Substitutions in a nanobody modelled against a bacterial cold shock protein

The target is a bacterial cold shock protein (beta-ribbon, CspA family).

Target sequence: MATGKVKWFNTQKGYGFIVNDDDSKEIFVHFKDVEGGANAIRENDNVEFNIEEGRKGLQATNVKKA

Starting nanobody (VHH), numbered sequentially along the chain: EVQLVESGGGLVQPGGSLRLSCAASGFTPGFHVDSWVRQAPGKGLEWIGRIWDDDYTDYNPSLKSLVTISRDNSKNTLYLQMNSLRAEDTATYYCARELISPDSPGGGLDIWGQGTTVTVSS

The two are predicted to dock like this:
Amino acid sequence: MATGKVKWFNTQKGYGFIVNDDDSKEIFVHFKDVEGGANAIRENDNVEFNIEEGRKGLQATNVKKA
Amino acid sequence: EVQLVESGGGLVQPGGSLRLSCAASGFTPGFHVDSWVRQAPGKGLEWIGRIWDDDYTDYNPSLKSLVTISRDNSKNTLYLQMNSLRAEDTATYYCARELISPDSPGGGLDIWGQGTTVTVSS
């Protein structure tokens, strides 16, 4: 389990990026992986999440507000 | 450079089915989202749905029961399956790709195909 801060989340498009606290990497997040859906997180929220390696890079799953 | 080419359009009778293809050439680094969009004669663009890099799909609610988007990564091709076609589904159908960047939260459809025309007529 990782922690980070939402860089931005576009609620209309349903995706955004989280900056990982551990290494400052920018991690893609899709609304389907956010507990509570697209309206549950916004820019500058602190979040907890898991990191999974996808075909195109790292993706956050099980994202929830900390 | 990525290019998108649609195919599979044509004439179909009301109630029929049709599968459109969108062949992508080239490589897109990073995440992207692919959409199907249509434009009926004399009307604006209507978004149909999209498919994400992990094959998750979401759809225009008014069209959700009529369409299915899928992808075959081995062929670098995405598909639009349309069922129960009606005269109002007559349109030019486009595939388009949105490039996802951590630095650009308000992106749009960046790459478009030329379109394939579907005519639904008895």
């Amino acid at each position: 389990m990782a922690t980070g801060k939402v860089k931005w989340f576009n609620t209309q498009k349903g995706y955004g990026f989280i900056v990982n606290d551990d290494d400052s990497k920018e991690i893609f997040v899709h609304f389907k992986d956010v507990e509570g859906g697209a309206n549950a997180i916004r820019e500058n929220d602190n979040v907890e999440f898991n990191i999974e390696e996808g075909r195109k890079g790292l993706q956050a799953t099980n994202v929830k507000k900390a | 450079e990525v290019q998108l080419v649609e195919s599979g359009g044509g004439l179909v009778q009301p109630g029929g089915s049709l599968r459109l293809s969108c062949a992508a050439s080239g490589f897109t680094p990073g995440f992207h989202v692919d959409s199907w969009v249509r434009q009926a004669p004399g009307k604006g663009l209507e978004w149909i749905g999209r498919i994400w890099d992990d094959d998750y799909t979401d759809y225009n609610p008014s069209l959700k029961s009529l369409v299915t988007i899928s992808r075959d990564n081995s062929k670098n091709t995405l598909y639009l399956q349309m069922n129960s076609l009606r005269a109002e589904d007559t349109a030019t159908y486009y595939c388009a790709r949105e490039l996802i960047s951590p630095d650009s939260p308000g992106g749009g459809l960046d790459i478009w195909g030329q379109g394939t025309t579907v005519t639904v007529s008895s």

All structures and effects on binding are computed rather than measured, and may be mistaken.

The first step applies Trp52Val/Ser101Thr/Gly106Asn to the starting nanobody, and predicted affinity increases. In CDR2, valine keeps tryptophan's packing against target Tyr15 and His30, but gives up target Phe28 and the hydrogen bond to His30. In CDR3, Asn106 adds a hydrogen bond to target Asn10, while position 101 stays marginal. Binder Phe31 extends its packing to target Leu58 and Gln59, although CDR1 loses hydrogen bonds to target Lys56. No substitution can be credited alone, and the variant becomes the template.

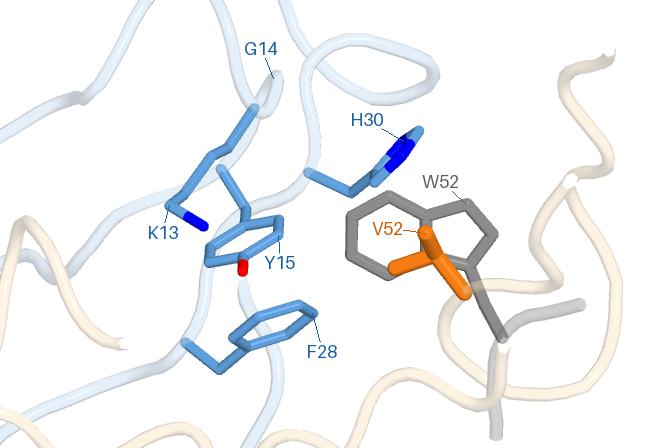
Trp52Val, with the old side chain in gray, the new one in orange, and target residues including Tyr15, Phe28 and His30 in blue. Dashes in these pictures mark polar contacts in a single prediction; the description keeps to bonds found in a majority of the models.

With Arg50Tyr/Glu98Tyr, predicted binding is weaker. Tyr50 in CDR2 preserves a hydrogen bond to the backbone of target Lys13. In CDR3, however, the uncharged Tyr98 replaces neither glutamate's salt bridge to that lysine nor its hydrogen bond to target Tyr15, a likely cost. The template is retained.

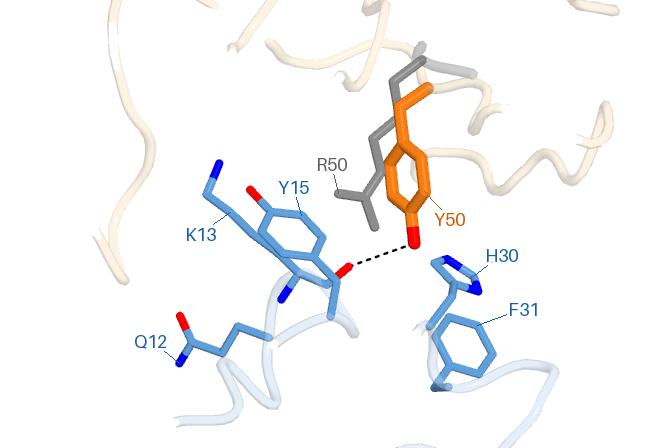
Arg50Tyr beside target Gln12, Lys13 and Tyr15.

His32Tyr/Val33Ala/Asp103Ser outperforms the template in silico. In CDR1, Tyr32 lies against target Lys56 as histidine did, and Ala33 loses valine's contact with target Tyr15. In CDR3, Asp103 paired with target Lys7 but also sat near target Glu26. Neutral serine removes both attraction and repulsion, possibly a favorable trade. All three substitutions are carried forward.

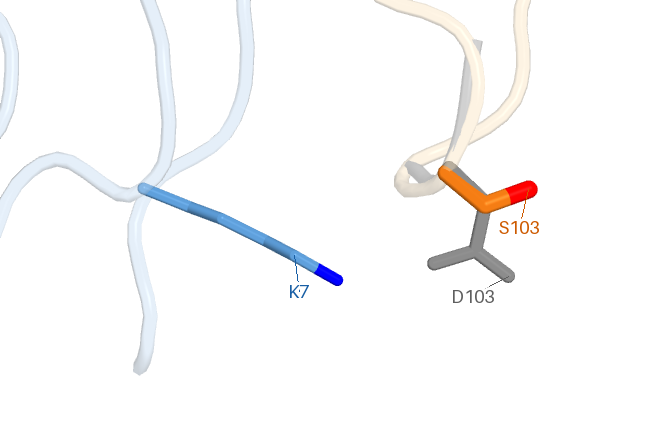
Asp103Ser beside target Lys7.

The next step introduces Asp54Arg/Glu98Arg/Ile100Val, and predicted affinity decreases sharply. In the template, Asp54 of CDR2 pairs with target Arg55 and Lys56, Glu98 pairs with target Lys13, and Ile100 of CDR3 rests on target Tyr15, Phe17 and Phe28. Reversing both charges plausibly repels these basic loops, but the variant cannot be placed reliably, so its contacts are unknown. It is set aside.

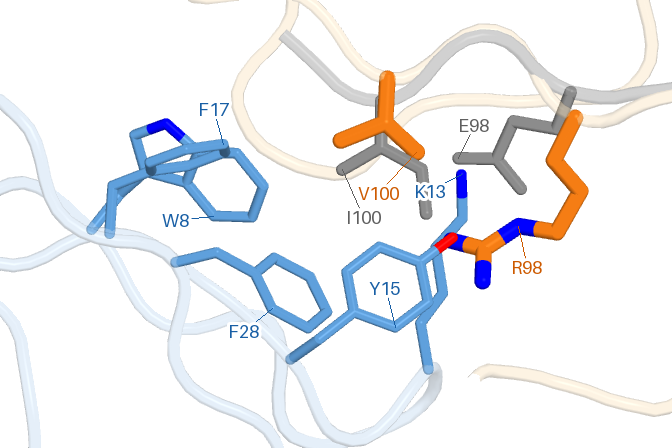
Ile100Val and Glu98Arg, laid onto the template's pose, with target Lys13, Tyr15, Phe17 and Phe28.

For Val52Ser/Glu98Phe/Pro105Trp, predicted binding is much weaker. Serine offers less nonpolar surface to target Tyr15 and His30, phenylalanine cannot form a salt bridge with target Lys13, and tryptophan adds bulk where the CDR3 proline met target Trp8. Without a dependable model of the complex these explanations are tentative, and the template stands.

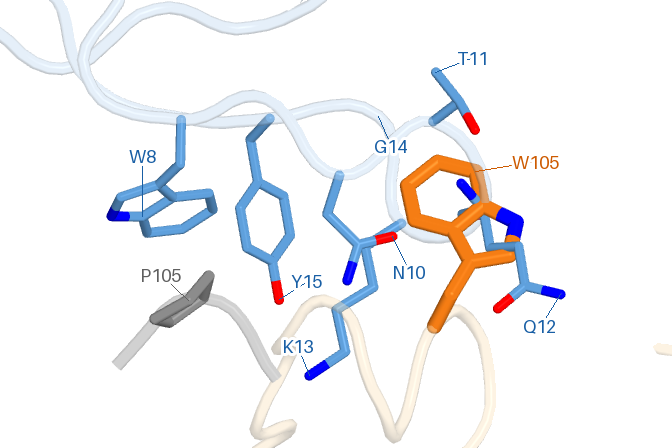
Pro105Trp, superimposed on the template's pose, near target Trp8 and Asn10.

Gly30Asp/Glu98Asp/Ser103Trp underperforms in silico by a wide margin and is dropped. Binder Gly30 and Ser103 had only glancing contacts. Asp98 keeps the negative charge but may be too short to reach both target Lys13 and Tyr15. The binding geometry is uncertain, so the other substitutions could equally be responsible.

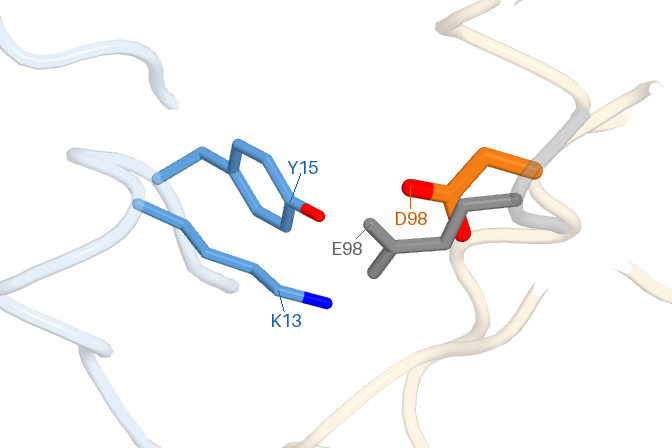
Glu98Asp with target Lys13 and Tyr15.

After Phe31Pro/Pro105Ile, predicted affinity decreases. The ring of binder Phe31 in CDR1 spans target Phe28 and the stretch from Lys56 to Gln59, whereas proline reaches only Phe28. Ile105 keeps both the packing on target Trp8 and the backbone hydrogen bond to target Asn10, making position 31 the likelier cause. The template is unchanged.

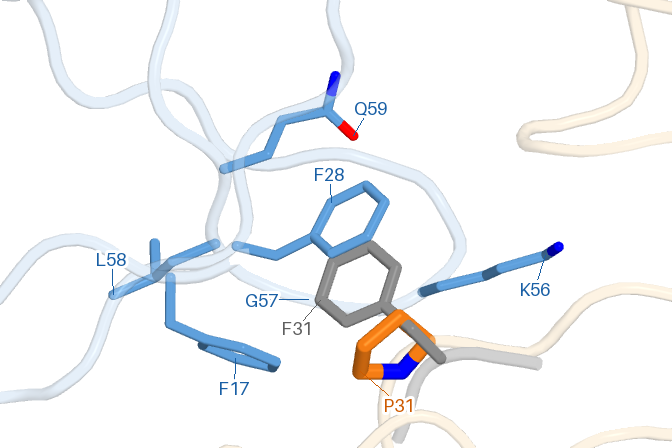
Phe31Pro with target Phe28, Lys56, Gly57, Leu58 and Gln59.

Ile100Leu/Pro105Gly/Asn106Asp, all in CDR3, makes predicted binding far weaker. Leucine, branched differently from isoleucine, holds target Tyr15 and Phe28 but misses Phe17. Flexible Gly105 only grazes target Trp8 and Asn10. Asp106 exchanges the hydrogen bond to Asn10 for a salt bridge with target Lys13, which apparently does not compensate. None is kept.

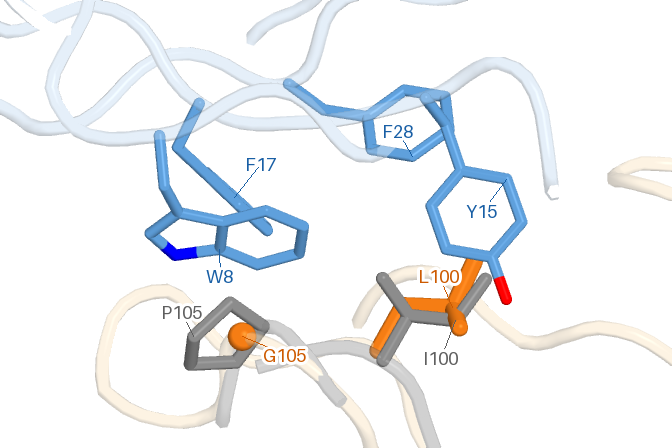
Ile100Leu and Pro105Gly with target Trp8, Tyr15, Phe17 and Phe28.

The pair Phe31Val/Asp53Pro underperforms the template in silico and is not adopted. Val31, like proline before it, retains only target Phe28. Pro53 in CDR2 trades a hydrogen bond to target Gln59 for packing against target Phe28 and Lys56, and binder Asp54 loses its salt bridge to that lysine. A small side chain again seems a poor replacement for the ring at position 31.

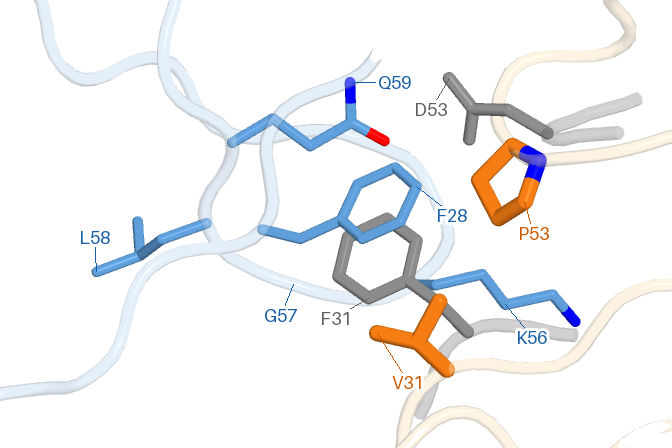
Phe31Val and Asp53Pro with target Phe28, Lys56 and Gln59.

With Pro29Ser/Tyr56Val, predicted binding is stronger. The substituted residues do not explain this directly: position 29 in CDR1 has no stable contact in either form, and Val56 in CDR2 gives up most of tyrosine's packing on target His30 and Phe31. The benefit may come from neighbors settling differently. Binder Ala33 now meets target Tyr15, binder Asp55 meets target His30, and binder Thr57 hydrogen bonds to the backbone of target Lys13, although binder Asp53 and Asp54 each lose a polar contact. This variant becomes the template.

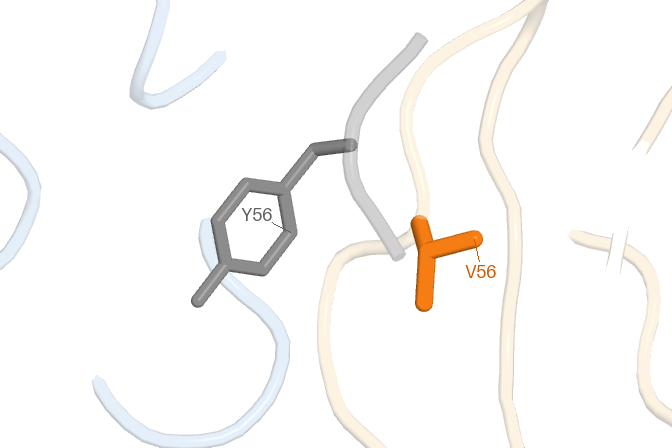
Tyr56Val, with the old binder laid onto the new pose and no target residue close enough to be drawn.

Asp58Asn/Glu98Ala/Gly107Ala brings a large decrease in predicted affinity. Asn58 in CDR2 gains a hydrogen bond to the backbone of target Gln12, and Ala107 in CDR3 preserves the backbone bond to target Lys13. Ala98 engages neither target Lys13 nor Tyr15, so the missing carboxylate is the most plausible cause. The template is retained.

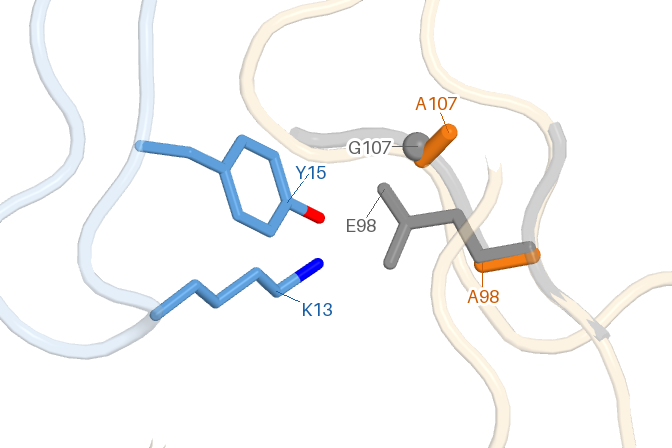
Glu98Ala and Gly107Ala beside target Lys13 and Tyr15.

When Gly30Asp/Tyr32Glu/Asp55Leu is introduced, predicted binding is much weaker. Asp30 stays peripheral, and Glu32 forms a salt bridge with target Lys56 while binder Asp53 shifts from that lysine to target Arg55. In CDR2, Leu55 lies against target His30 and Lys32 but cannot reproduce aspartate's salt bridge to Lys32. That loss may contribute, as may binder Phe31 parting from target Leu58. The variant is discarded.

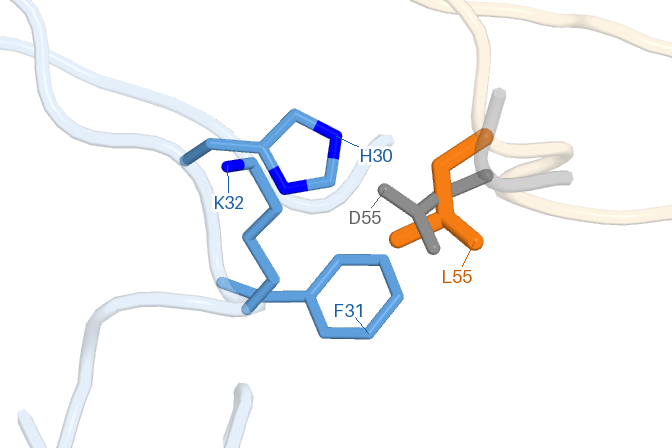
Asp55Leu with target His30, Phe31 and Lys32.

Gly30Ile/Asp55Leu/Ser104Pro underperforms in silico, leaving the template in place. Leu55 again forfeits the salt bridge to target Lys32, while positions 30 and 104 remain at the fringe. Binder residues 105 to 107 lose their hydrogen bonds to target Asn10 and Lys13, perhaps because Pro104 constrains the CDR3 backbone.

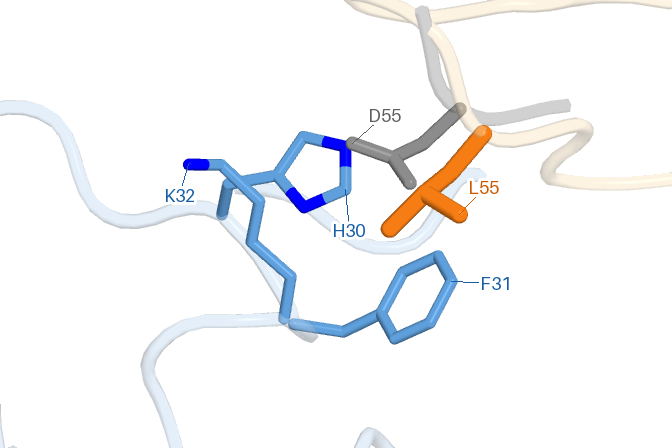
Asp55Leu in this variant, beside target His30, Phe31 and Lys32.

For Val52Phe/Thr57Ile/Ser103Asp, predicted affinity decreases steeply. Phe52 adds contact with target Phe28, but Ile57 in CDR2, lacking a hydroxyl, loses the hydrogen bond to target Lys13 and also leaves target Phe31. Asp103 restores both the pairing with target Lys7 and the closeness to the like-charged target Glu26. The effects cannot be separated, and none of the substitutions is kept.

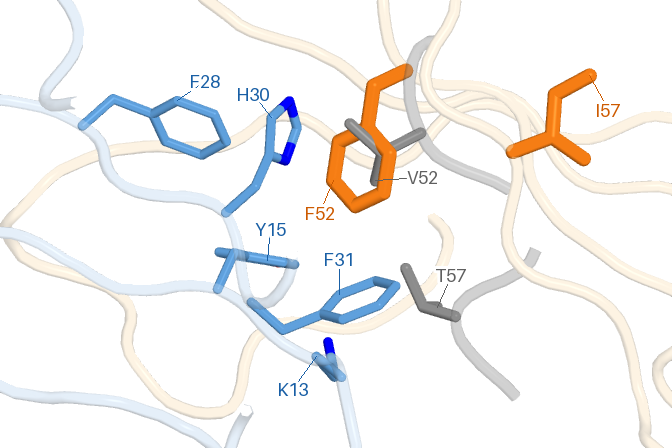
Val52Phe and Thr57Ile with target Lys13, Tyr15, Phe28, His30 and Phe31.

The step Thr57Val/Pro105Leu/Gly107Arg gives far weaker predicted binding. None of the new residues holds a lasting contact, so their predecessors' links to target Trp8, Asn10, Lys13 and Phe31 disappear. Valine resembles threonine in shape but lacks its hydroxyl, and the larger residues at 105 and 107 may displace CDR3, since binder Asn106 also releases target Asn10. The template stands.

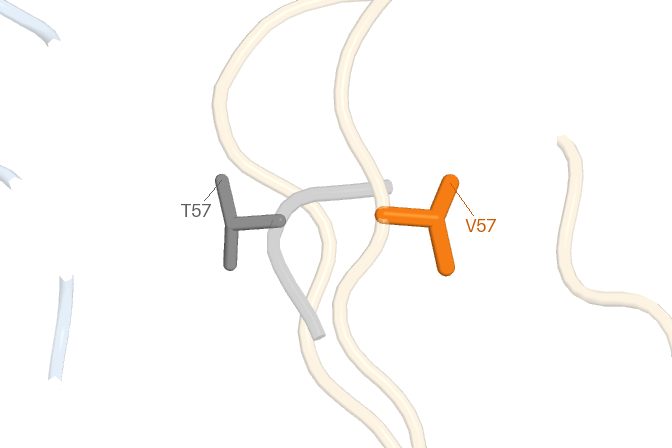
Thr57Val, with the old binder superimposed on the new pose and no target residue near enough to show.

Val52Phe/Val56Tyr/Thr101Ser underperforms the template in silico and is set aside. Phe52 touches the same target residues as valine, Ser101 stays marginal, and Tyr56 regains packing on target His30, Phe31 and Lys32. However, binder Phe31, Ala33 and Asp53 lose contacts with target Gln59, Tyr15 and Lys56, respectively. The added bulk in CDR2 may shift the fit of the surrounding residues.

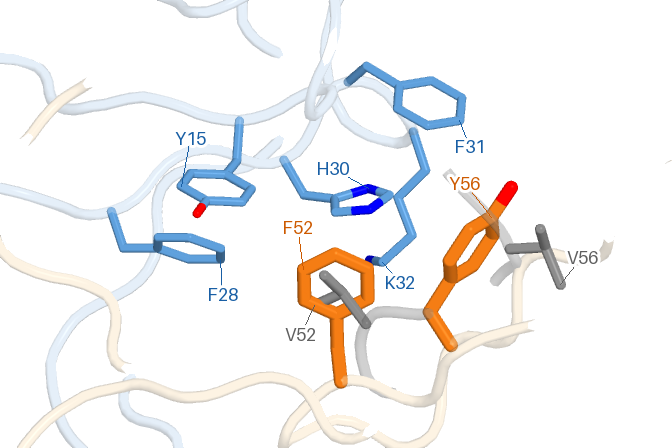
Val52Phe and Val56Tyr with target Tyr15, His30, Phe31 and Lys32.

With Phe31Pro/Asp55Gly/Ser104Asn, predicted affinity decreases. Pro31 again reaches only target Phe28, and Gly55 has no side chain to offer target His30 or Lys32. Asn104, like serine, merely brushes target Trp8, so the first two substitutions probably account for the result. The template is unchanged.

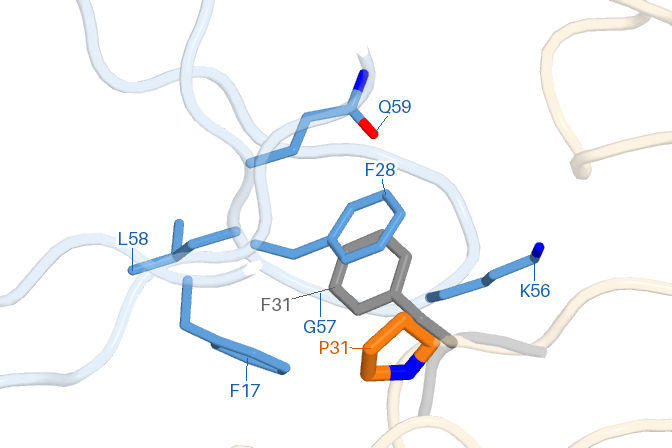
Phe31Pro beside target Phe28 and the segment from Lys56 to Gln59.

The best design overall carries Pro29Ser/His32Tyr/Val33Ala/Trp52Val/Tyr56Val/Ser101Thr/Asp103Ser/Gly106Asn. Its predicted binding is much stronger than that of the starting nanobody, and its interface is modelled with moderate confidence.

Final sequence: EVQLVESGGGLVQPGGSLRLSCAASGFTSGFYADSWVRQAPGKGLEWIGRIVDDDVTDYNPSLKSLVTISRDNSKNTLYLQMNSLRAEDTATYYCARELITPSSPNGGLDIWGQGTTVTVSS

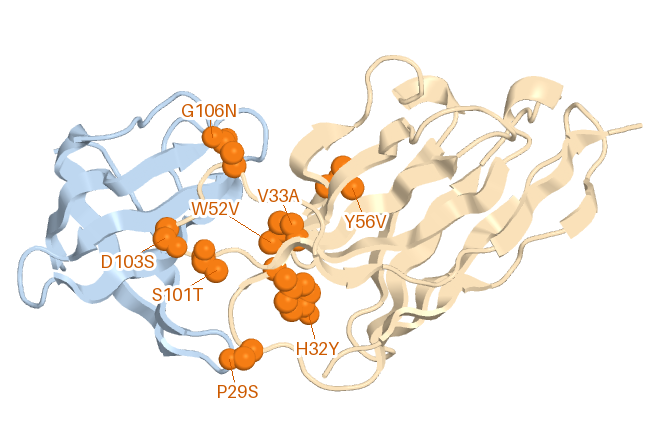
The final complex, with the target in pale blue, the binder in pale orange and side chains that differ from the start as orange spheres.

Because every step combines substitutions, the preferences at single positions are inferences. The predictions favor a binder that covers the target's aromatic strands with fitted nonpolar side chains: an aromatic ring at binder position 31, isoleucine at 100 and a compact valine at 52. Binder Pro105 covers target Trp8, and Pro102, never varied, lies against target Phe17. Around this core, the predictions favor acids facing the target's lysines, above all binder Glu98 at target Lys13, along with Asp55 at target Lys32 and, less well tested, Asp53 at target Lys56. Binder Thr57, Asn106 and the Gly107 backbone supply hydrogen bonds to the target loop bearing Asn10 and Lys13, and a small neutral residue appears to suit position 103. The predictions disfavor replacing binder Glu98, even with aspartate, shrinking binder Phe31, removing the charge at 55 or the hydroxyl at 57, placing bulky aromatics at 52 and 56, and disturbing CDR3 at Ile100 or Pro105.